Substitutions in a nanobody directed at a bacterial PIN family toxin

The surface covered by the nanobody was a patch of helices and adjoining loops on a bacterial PIN family protein, the toxin component of a toxin-antitoxin system. Nothing here rests on binding measurements: structures and outcomes alike were predicted.

Target sequence: MGKETKEGLRVVLDTNVFVSALLFRGETAKLVRWWQEGKIVPVVTGETYDELVTALKYPKFKLSAEESKAVMNEEVLPYIDVIEVTHPVKGTSPDPDDDKFLSCAVSGKTTYLVTGDKGLLSLGQYRGLRITGVREFIEKMEKK

Starting nanobody sequence: EVQLVESGGGLVQAGGSLRLSCVASGITDSLYFMAWYRQPPGNERDWVATILPSSVIYADSVKGRFTVSRDNAKNTLYLQMNSLEPEDTATYYCWDRRRSIWGQGTLVTVSS

This is the structural model for those sequences.
Amino acid sequence: MGKETKEGLRVVLDTNVFVSALLFRGETAKLVRWWQEGKIVPVVTGETYDELVTALKYPKFKLSAEESKAVMNEEVLPYIDVIEVTHPVKGTSPDPDDDKFLSCAVSGKTTYLVTGDKGLLSLGQYRGLRITGVREFIEKMEKK
Amino acid sequence: EVQLVESGGGLVQAGGSLRLSCVASGITDSLYFMAWYRQPPGNERDWVATILPSSVIYADSVKGRFTVSRDNAKNTLYLQMNSLEPEDTATYYCWDRRRSIWGQGTLVTVSS
């Protein structure tokens, strides 16, 4: 007997949205509370996970190696779904570096890609995936 | 203009508890993304805990024993230290990461 209850809404967060949720005050921080509560499930691939790990080490965030490791181990890893790219996407976004998020979203059968990137936002929708900004996503979640 | 002042340090027996305070003056939103560090005698400063907007992360050595909380109305960050051990003896500092400002420190001595 498979599960009858969804474990949460499957979403892809671009790296900047992910970092903003983890490290900065504001509405984006609500995403952390929602994945802690199981309301959303962030989906990542090895590539997008590695990009997040790298971003947390940027000197401007002033995290020690021990701190950045603790963030990943305590606030990210227990809540994410790590998937393999089964449906690669290439040449679709205006910035090729953003195709990894589309590949993740399509392969992970996600409902939303949440991003502040204008290039990704300009796509609007891609094969049933909704590409949206943080404020719009939060408003949709809070209407439920 | 921005100052961090730690207090609440003192002498406590092993197994005891102590609550440290860090009052941040001159700012109203710096309580987010702040950290506690400690410097044992003769040693470097060690990370203790960091406040994130929606969570707190802790060093392994204090996890389960120490708890960080905040009172935004008083611009005060707290470190509740329980089950204290002699190795917790150190000068405890709060740190405003965004402004790279340290407090003066408060000494905690845990006796056996």
């Amino acid at each position: 007997m498979g599960k009858e209850t969804k474990e949460g809404l499957r979403v892809v967060l671009d790296t900047n949205v992910f970092v903003s949720a983890l490290l900065f005050r504001g509405e984006t921080a609500k995403l952390v509370r929602w994945w802690q509560e199981g309301k959303i499930v962030p989906v990542v691939t090895g590539e997008t996970y590695d990009e997040l790990v790298t971003a947390l080490k940027y000197p401007k965030f002033k995290l020690s190696a021990e701190e950045s490791k603790a963030v990943m181990n305590e606030e990210v890893l227990p809540y994410i779904d790590v998937i393999e790219v089964t449906h690669p996407v290439k040449g679709t976004s205006p910035d090729p570096d953003d195709d990894k998020f589309l590949s993740c979203a399509v392969s992970g059968k996600t409902t939303y890609l949440v991003t502040g990137d204008k290039g990704l936002l300009s796509l609007g929708q891609y094969r049933g995936l909704r590409i949206t900004g943080v404020r719009e996503f939060i408003e949709k979640m809070e209407k439920k | 203009e921005v100052q961090l002042v730690e207090s609440g340090g003192g002498l406590v027996q092993a197994g005891g508890s102590l609550r440290l305070s860090c009052v941040a003056s001159g700012i109203t939103d710096s309580l987010y993304f702040m950290a506690w560090y400690r410097q044992p005698p003769g040693n470097e400063r060690d990370w203790v805990a960091t406040i994130l907007p929606s969570s707190v992360i802790y060093a392994d050595s204090v996890k389960g024993r120490f708890t960080v909380s905040r009172d935004n109305a008083k611009n005060t960050l707290y470190l509740q230290m329980n089950s204290l051990e002699p190795e917790d003896t150190a000068t405890y500092y709060c740190w405003d990461r965004r402004r790279s400002i340290w407090g003066q420190g408060t000494l905690v001595t845990v006796s056996s």

Numbering is sequential along each chain and follows no antibody scheme. Substituted residues always belong to the binder, and the partners they touch to the target. Each step modified the current lead, the best design to that point, and its substitutions were discarded unless stated otherwise.

Step 1 combined D29L, Y32S, T50N and S54G. D29 grazed target R25 and Y32 rested against it, while T50 hydrogen-bonded to E67, and S54 to R33 and the A29 backbone. When these were introduced, predicted binding became much looser. No reliable pose emerged, leaving the cause unresolved.

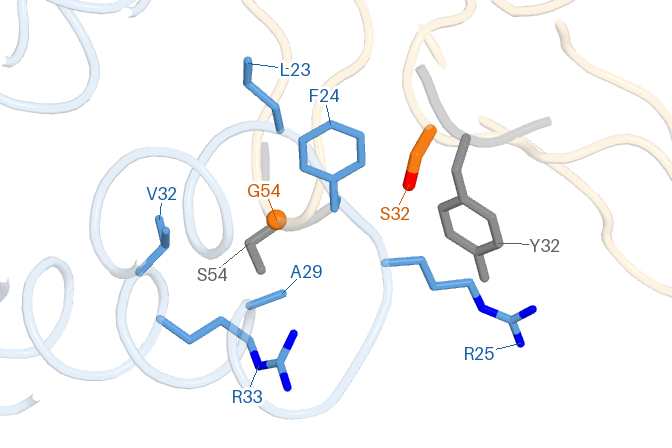
S54G and Y32S, overlaid on the earlier pose near target R25, A29 and R33, with old side chains gray, new ones orange and target residues blue. In every panel, a dashed line is a polar contact in that particular model; the discussion ignores those that don't recur across predictions.

Step 2 made Y32F alone, where the CDR1 tyrosine lay against target R25. Compared with the current lead, it produced looser predicted binding. Phenylalanine still rested on R25, so the contacts did not explain why removing the hydroxyl mattered.

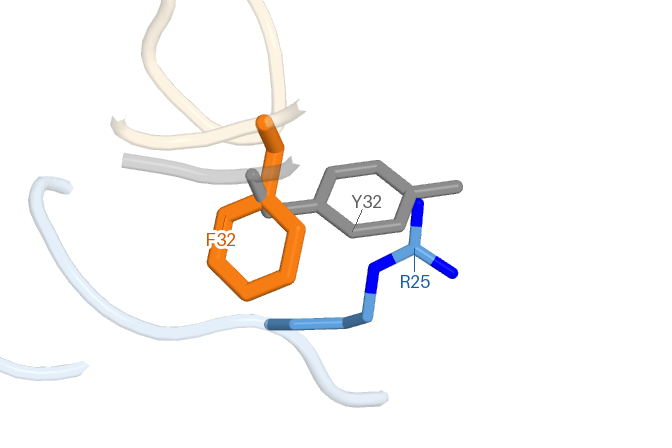
Y32F beside target R25.

Step 3 introduced I57F in CDR2, where isoleucine covered target E67, A70 and V71. The substitution was expected to weaken binding. The ring kept A70 and V71 and reached E74 and E75, but binder W47, S54 and S55 lost contacts, suggesting that its bulk displaced its neighbours.

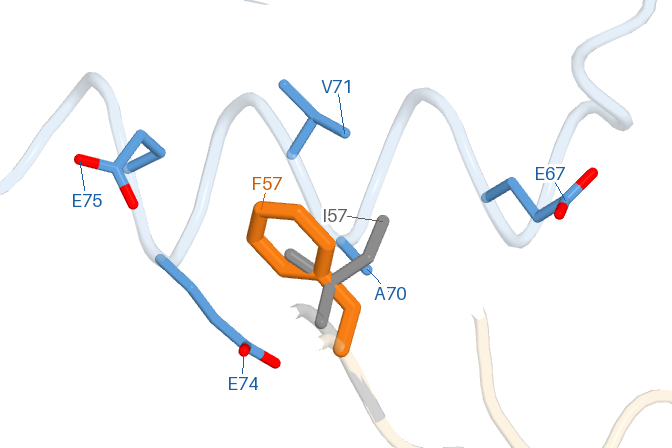
I57F against target E67, A70, V71, E74 and E75.

Step 4 tested R97D in CDR3, whose arginine hydrogen-bonded to target K62 and formed a salt bridge with E67. Modelled binding fell far below that of the current lead. The variant could not be placed reliably, plausibly because a short acid would repel E67.

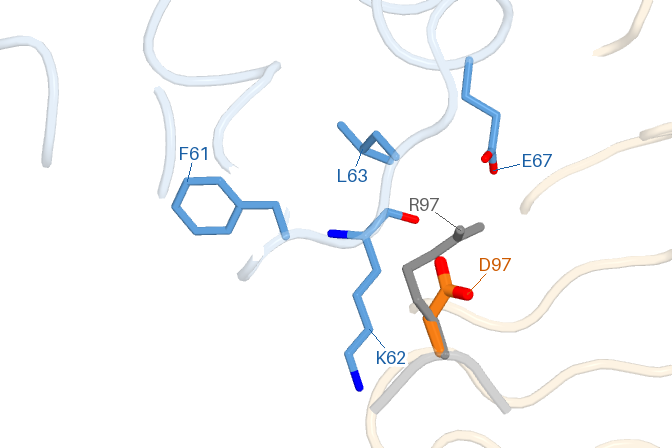
R97D, overlaid on the earlier pose near target K62 and E67.

Step 5 made L52V, at a CDR2 leucine that only brushed target L22, L23 and V71. The variant's predicted affinity decreased sharply. No dependable pose remained; such light contacts did not explain the loss, though leucine may have supported the loop's shape.

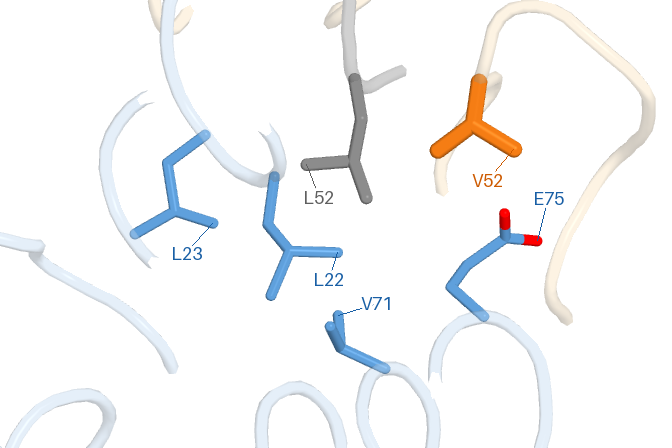
L52V near target L22, L23, V71 and E75.

Step 6 joined Y32R, L52M, S54I and I57M, at positions facing target R25, L23, R33 and A70, respectively. In the screen, the set was predicted to weaken binding greatly. Its placement was uncertain, and no single substitution could be blamed.

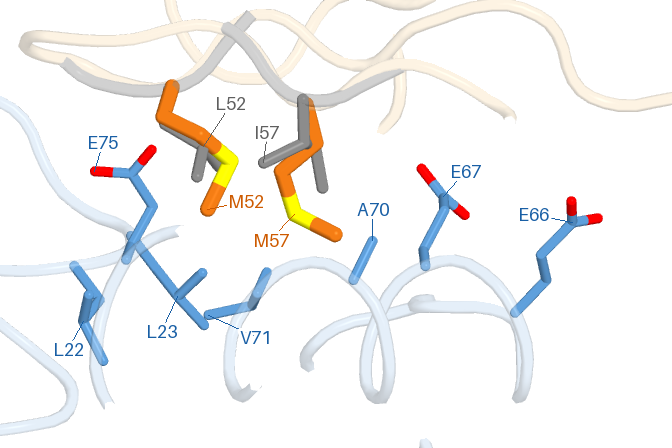
I57M and L52M, overlaid on the earlier pose near target L23, A70 and V71.

Step 7 introduced R98N in CDR3, where arginine skimmed target F24, R25 and K62. With this substitution, the model showed tighter binding, and the variant became the current lead. Asparagine made no lasting contact, so the gain probably came from removing a positive charge near R25 and K62.

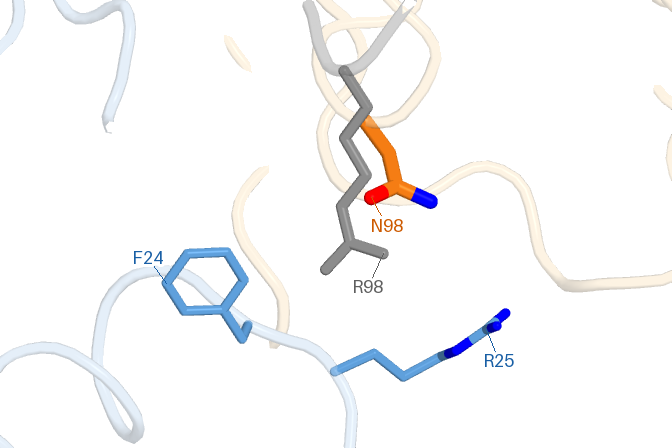
R98N near target F24 and R25.

Step 8 tested S100R, at a CDR3 serine hydrogen-bonded to target K62. Relative to the current lead, it gave much looser predicted binding. The arginine sat close to K62, apparently exchanging a hydrogen bond for repulsion.

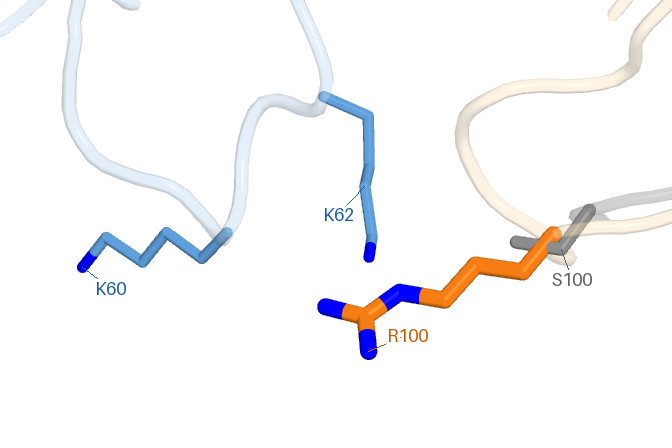
S100R near target K60 and K62.

Step 9 combined T50V, A59P, R97S and S100T. T50 and R97 engaged target E67, R97 and S100 held K62, and A59 grazed E66. The combination was expected to weaken binding severely. It yielded no trustworthy pose, perhaps because several polar anchors were altered together.

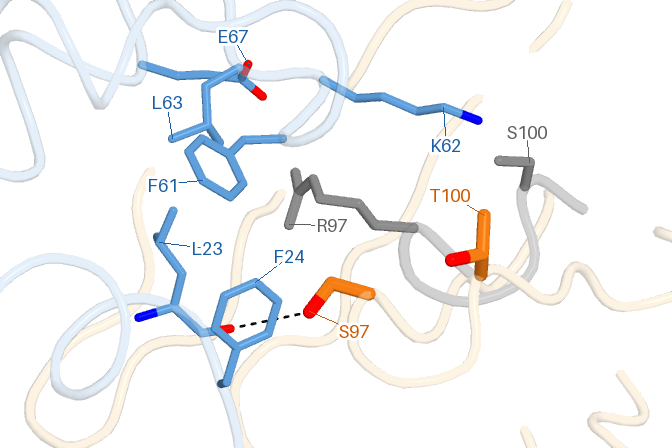
R97S and S100T near target F61, K62 and E67.

Step 10 made S30N, P53M, S55D and R97K. S30 brushed target R25, P53 lay on L23, F24 and A29, S55 hydrogen-bonded to E75, and R97 linked K62 with E67. Computed binding was far down on the current lead. Lysine preserved the salt bridge, but methionine left L23 and F24, and aspartate brought a like charge beside E75; either could have contributed.

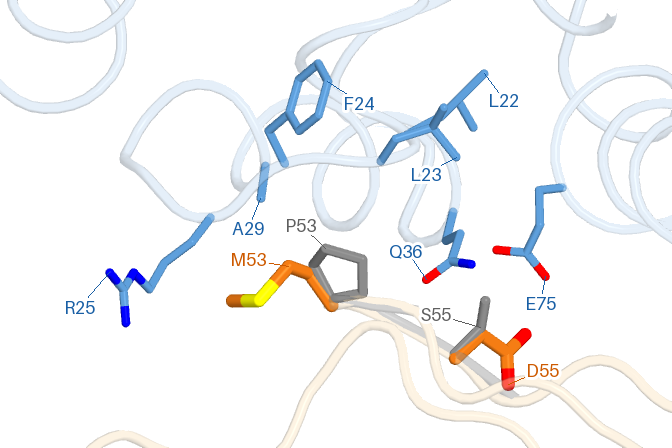
P53M and S55D near target F24, R25, A29 and E75.

Step 11 grouped T50V, P53S, Y58N and S100T. T50 bonded to target E67 and S100 to K62, P53 covered L23, F24 and A29, and Y58 skimmed E74. Predicted affinity decreased greatly. Threonine kept the K62 bond and serine bonded to the A21 and L22 backbone, but valine could only rest against E67. Losing that hydrogen bond, or proline's rigidity, may have outweighed the new contacts.

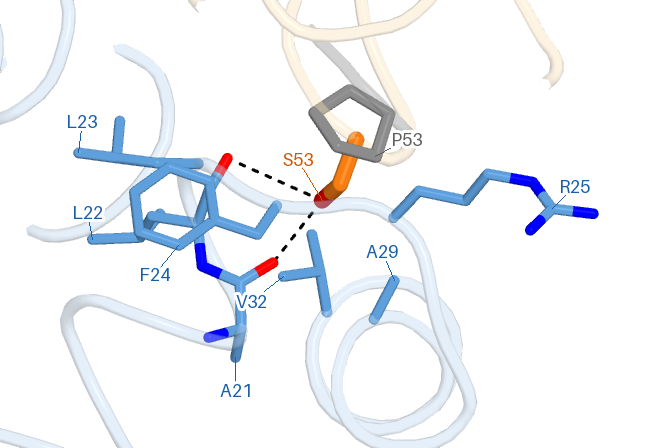
P53S beside target A21, L22 and F24.

Step 12 changed that CDR2 proline alone, as P53F, over target L23, F24 and A29. The screen predicted far weaker binding. No pose was well defined; with the methionine and serine variants, this suggested a need for proline's compact, rigid ring.

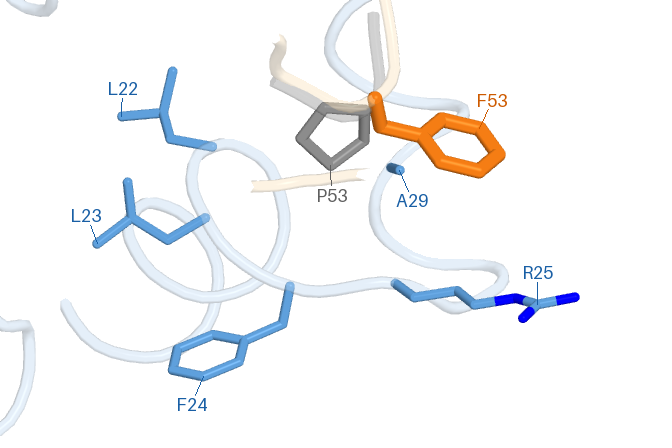
P53F near target L23, F24 and A29.

Step 13 combined S30G, Y32F, S54Y and N98E. S30 grazed target R25, Y32 lay against it, S54 touched A29 and V32, and N98 had no stable partner. Introducing the set gave tighter predicted binding, and all four were carried forward. The G30 and F32 backbones hydrogen-bonded to R25, E98 formed a salt bridge with it, and Y54 lay across A29 and R33. Fuller engagement of R25 was a likely reason, though no substitution could be credited individually, and Y32F alone had been unfavourable.

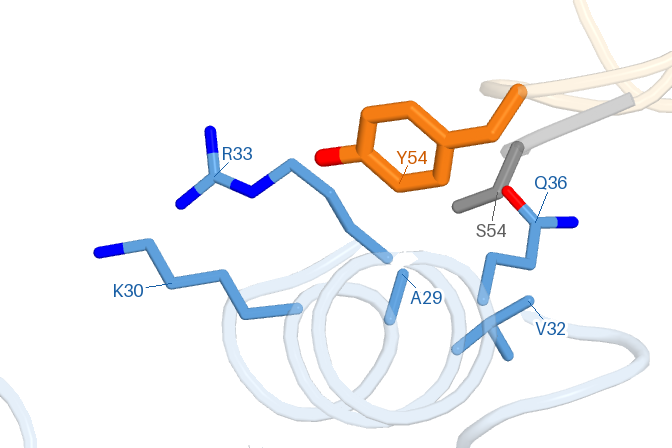
S54Y beside target A29, V32 and R33.

Step 14 made I57L, where isoleucine now touched target A70, V71, E74 and E75. Compared with the current lead, it produced tighter modelled binding and was retained. Leucine had the same partners, so the contacts gave no explanation; branching further from the backbone may have fitted the helix better.

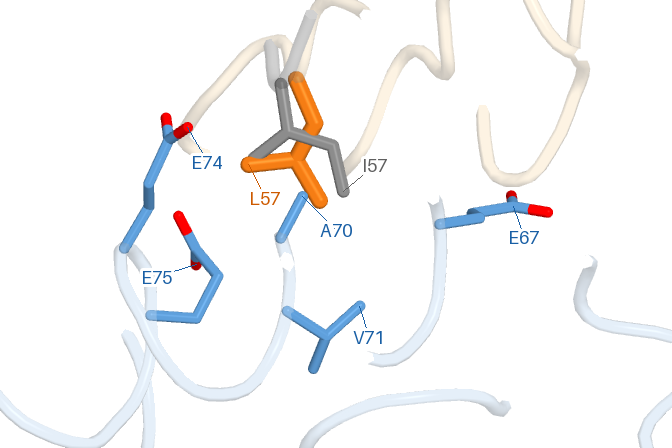
I57L against target A70, V71, E74 and E75.

Step 15 introduced D29N, T50F, Y58D and S100L. D29 by now formed a salt bridge with target R25, T50 and S100 hydrogen-bonded to E67 and K62, and Y58 brushed E74. The set was expected to weaken binding substantially. N29 kept touching R25 without the charge pair, F50 pressed on L23, E67 and V71, and L100 leaned on K62. Nonpolar contact seemed a poor replacement for polar bonds to these charged residues.

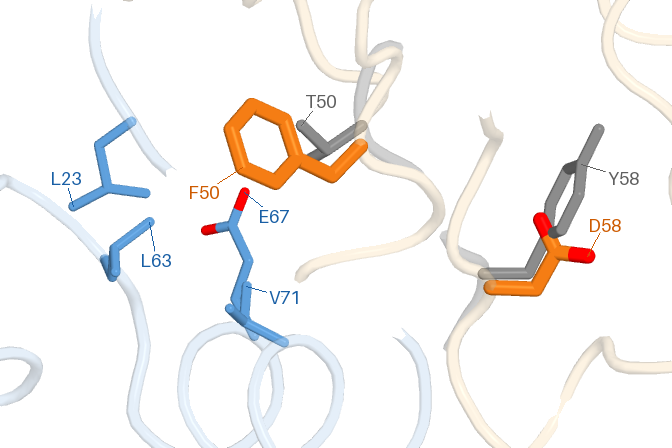
T50F and Y58D, with target L23, L63, E67 and V71.

Step 16 combined F32Y, F33S, Y54L and E98Q. F32 and E98 held target R25, F33 covered L23, F24 and R25, and Y54 lay on A29 and R33. Predicted binding went down against the current lead. R25 lost its salt bridge to binder position 98 and its backbone bond from position 32, S33 traded aromatic packing for a bond to the L23 backbone, and L54 touched V32 and R33. A reduced hold on the R25 loop was a plausible cause.

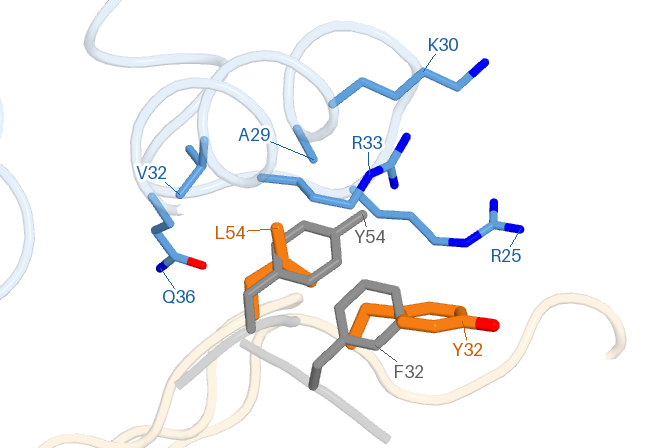
Y54L and F32Y near target R25, V32 and R33.

Step 17 made F33I, S55E, L57I and R99S. F33 covered target L23 to R25, S55 bonded to E75, L57 lay along the helix bearing V71, and R99 sat near the like-charged R25. The variant's computed affinity decreased steeply. E55 bonded to Q36 but approached E74 and E75, I33 lost R25, and S99 had no steady partner. Acid repulsion, echoing S55D, and the reversal of I57L probably both contributed.

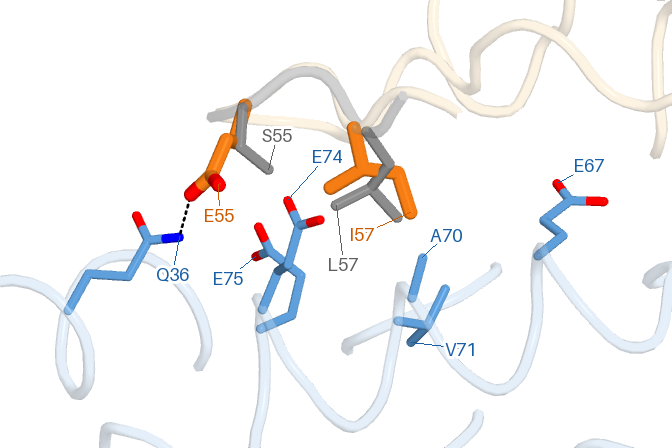
L57I and S55E near target Q36, V71, E74 and E75.

Step 18 tested T50R, at the threonine hydrogen-bonded to target E67. In the screen, it was predicted to weaken binding greatly. Arginine nevertheless formed a salt bridge with E67, touched V71 and bonded to the L22 backbone, while binder Y54 lost A29. The new contacts did not account for the result; the long side chain may have crowded the interface.

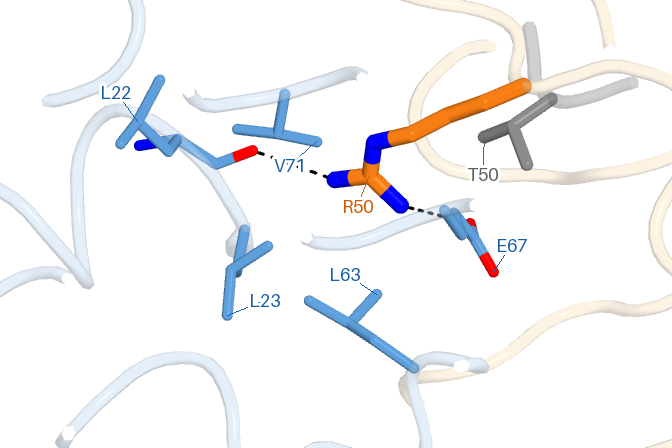
T50R among target L22, E67 and V71.

The best design was that of step 14, carrying S30G, Y32F, S54Y, I57L and R98E (by way of R98N). It had a confidently modelled interface and far better predicted binding than the start.

Final sequence: EVQLVESGGGLVQAGGSLRLSCVASGITDGLFFMAWYRQPPGNERDWVATILPYSVLYADSVKGRFTVSRDNAKNTLYLQMNSLEPEDTATYYCWDRERSIWGQGTLVTVSS

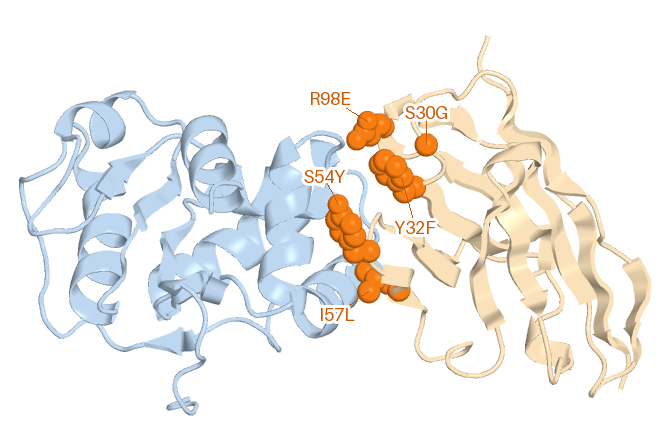
The final complex, with the target pale blue, the binder pale orange and side chains that differ from the start as orange spheres.

The predictions favoured a binder that surrounded target R25 with acids at positions 29 and 98 and backbone hydrogen bonds from 30 and 32, while aromatic F33 covered L23 and F24. Along the target's acidic helix, they favoured small hydroxyl side chains at 50 and 55 for E67 and E75, and leucines at 52 and 57; framework W47 and K63 also made contact there but were never varied. Proline at 53, tyrosine at 54 over target A29 and R33, and arginine at 97 and serine at 100 beside target K62 completed the preferred interface, although some of these preferences rested only on grouped substitutions. The predictions argued against positive charge at 98 or 100, acids at 55 or 97, and bulky replacements at 50, 53 or 57, even where these added contacts.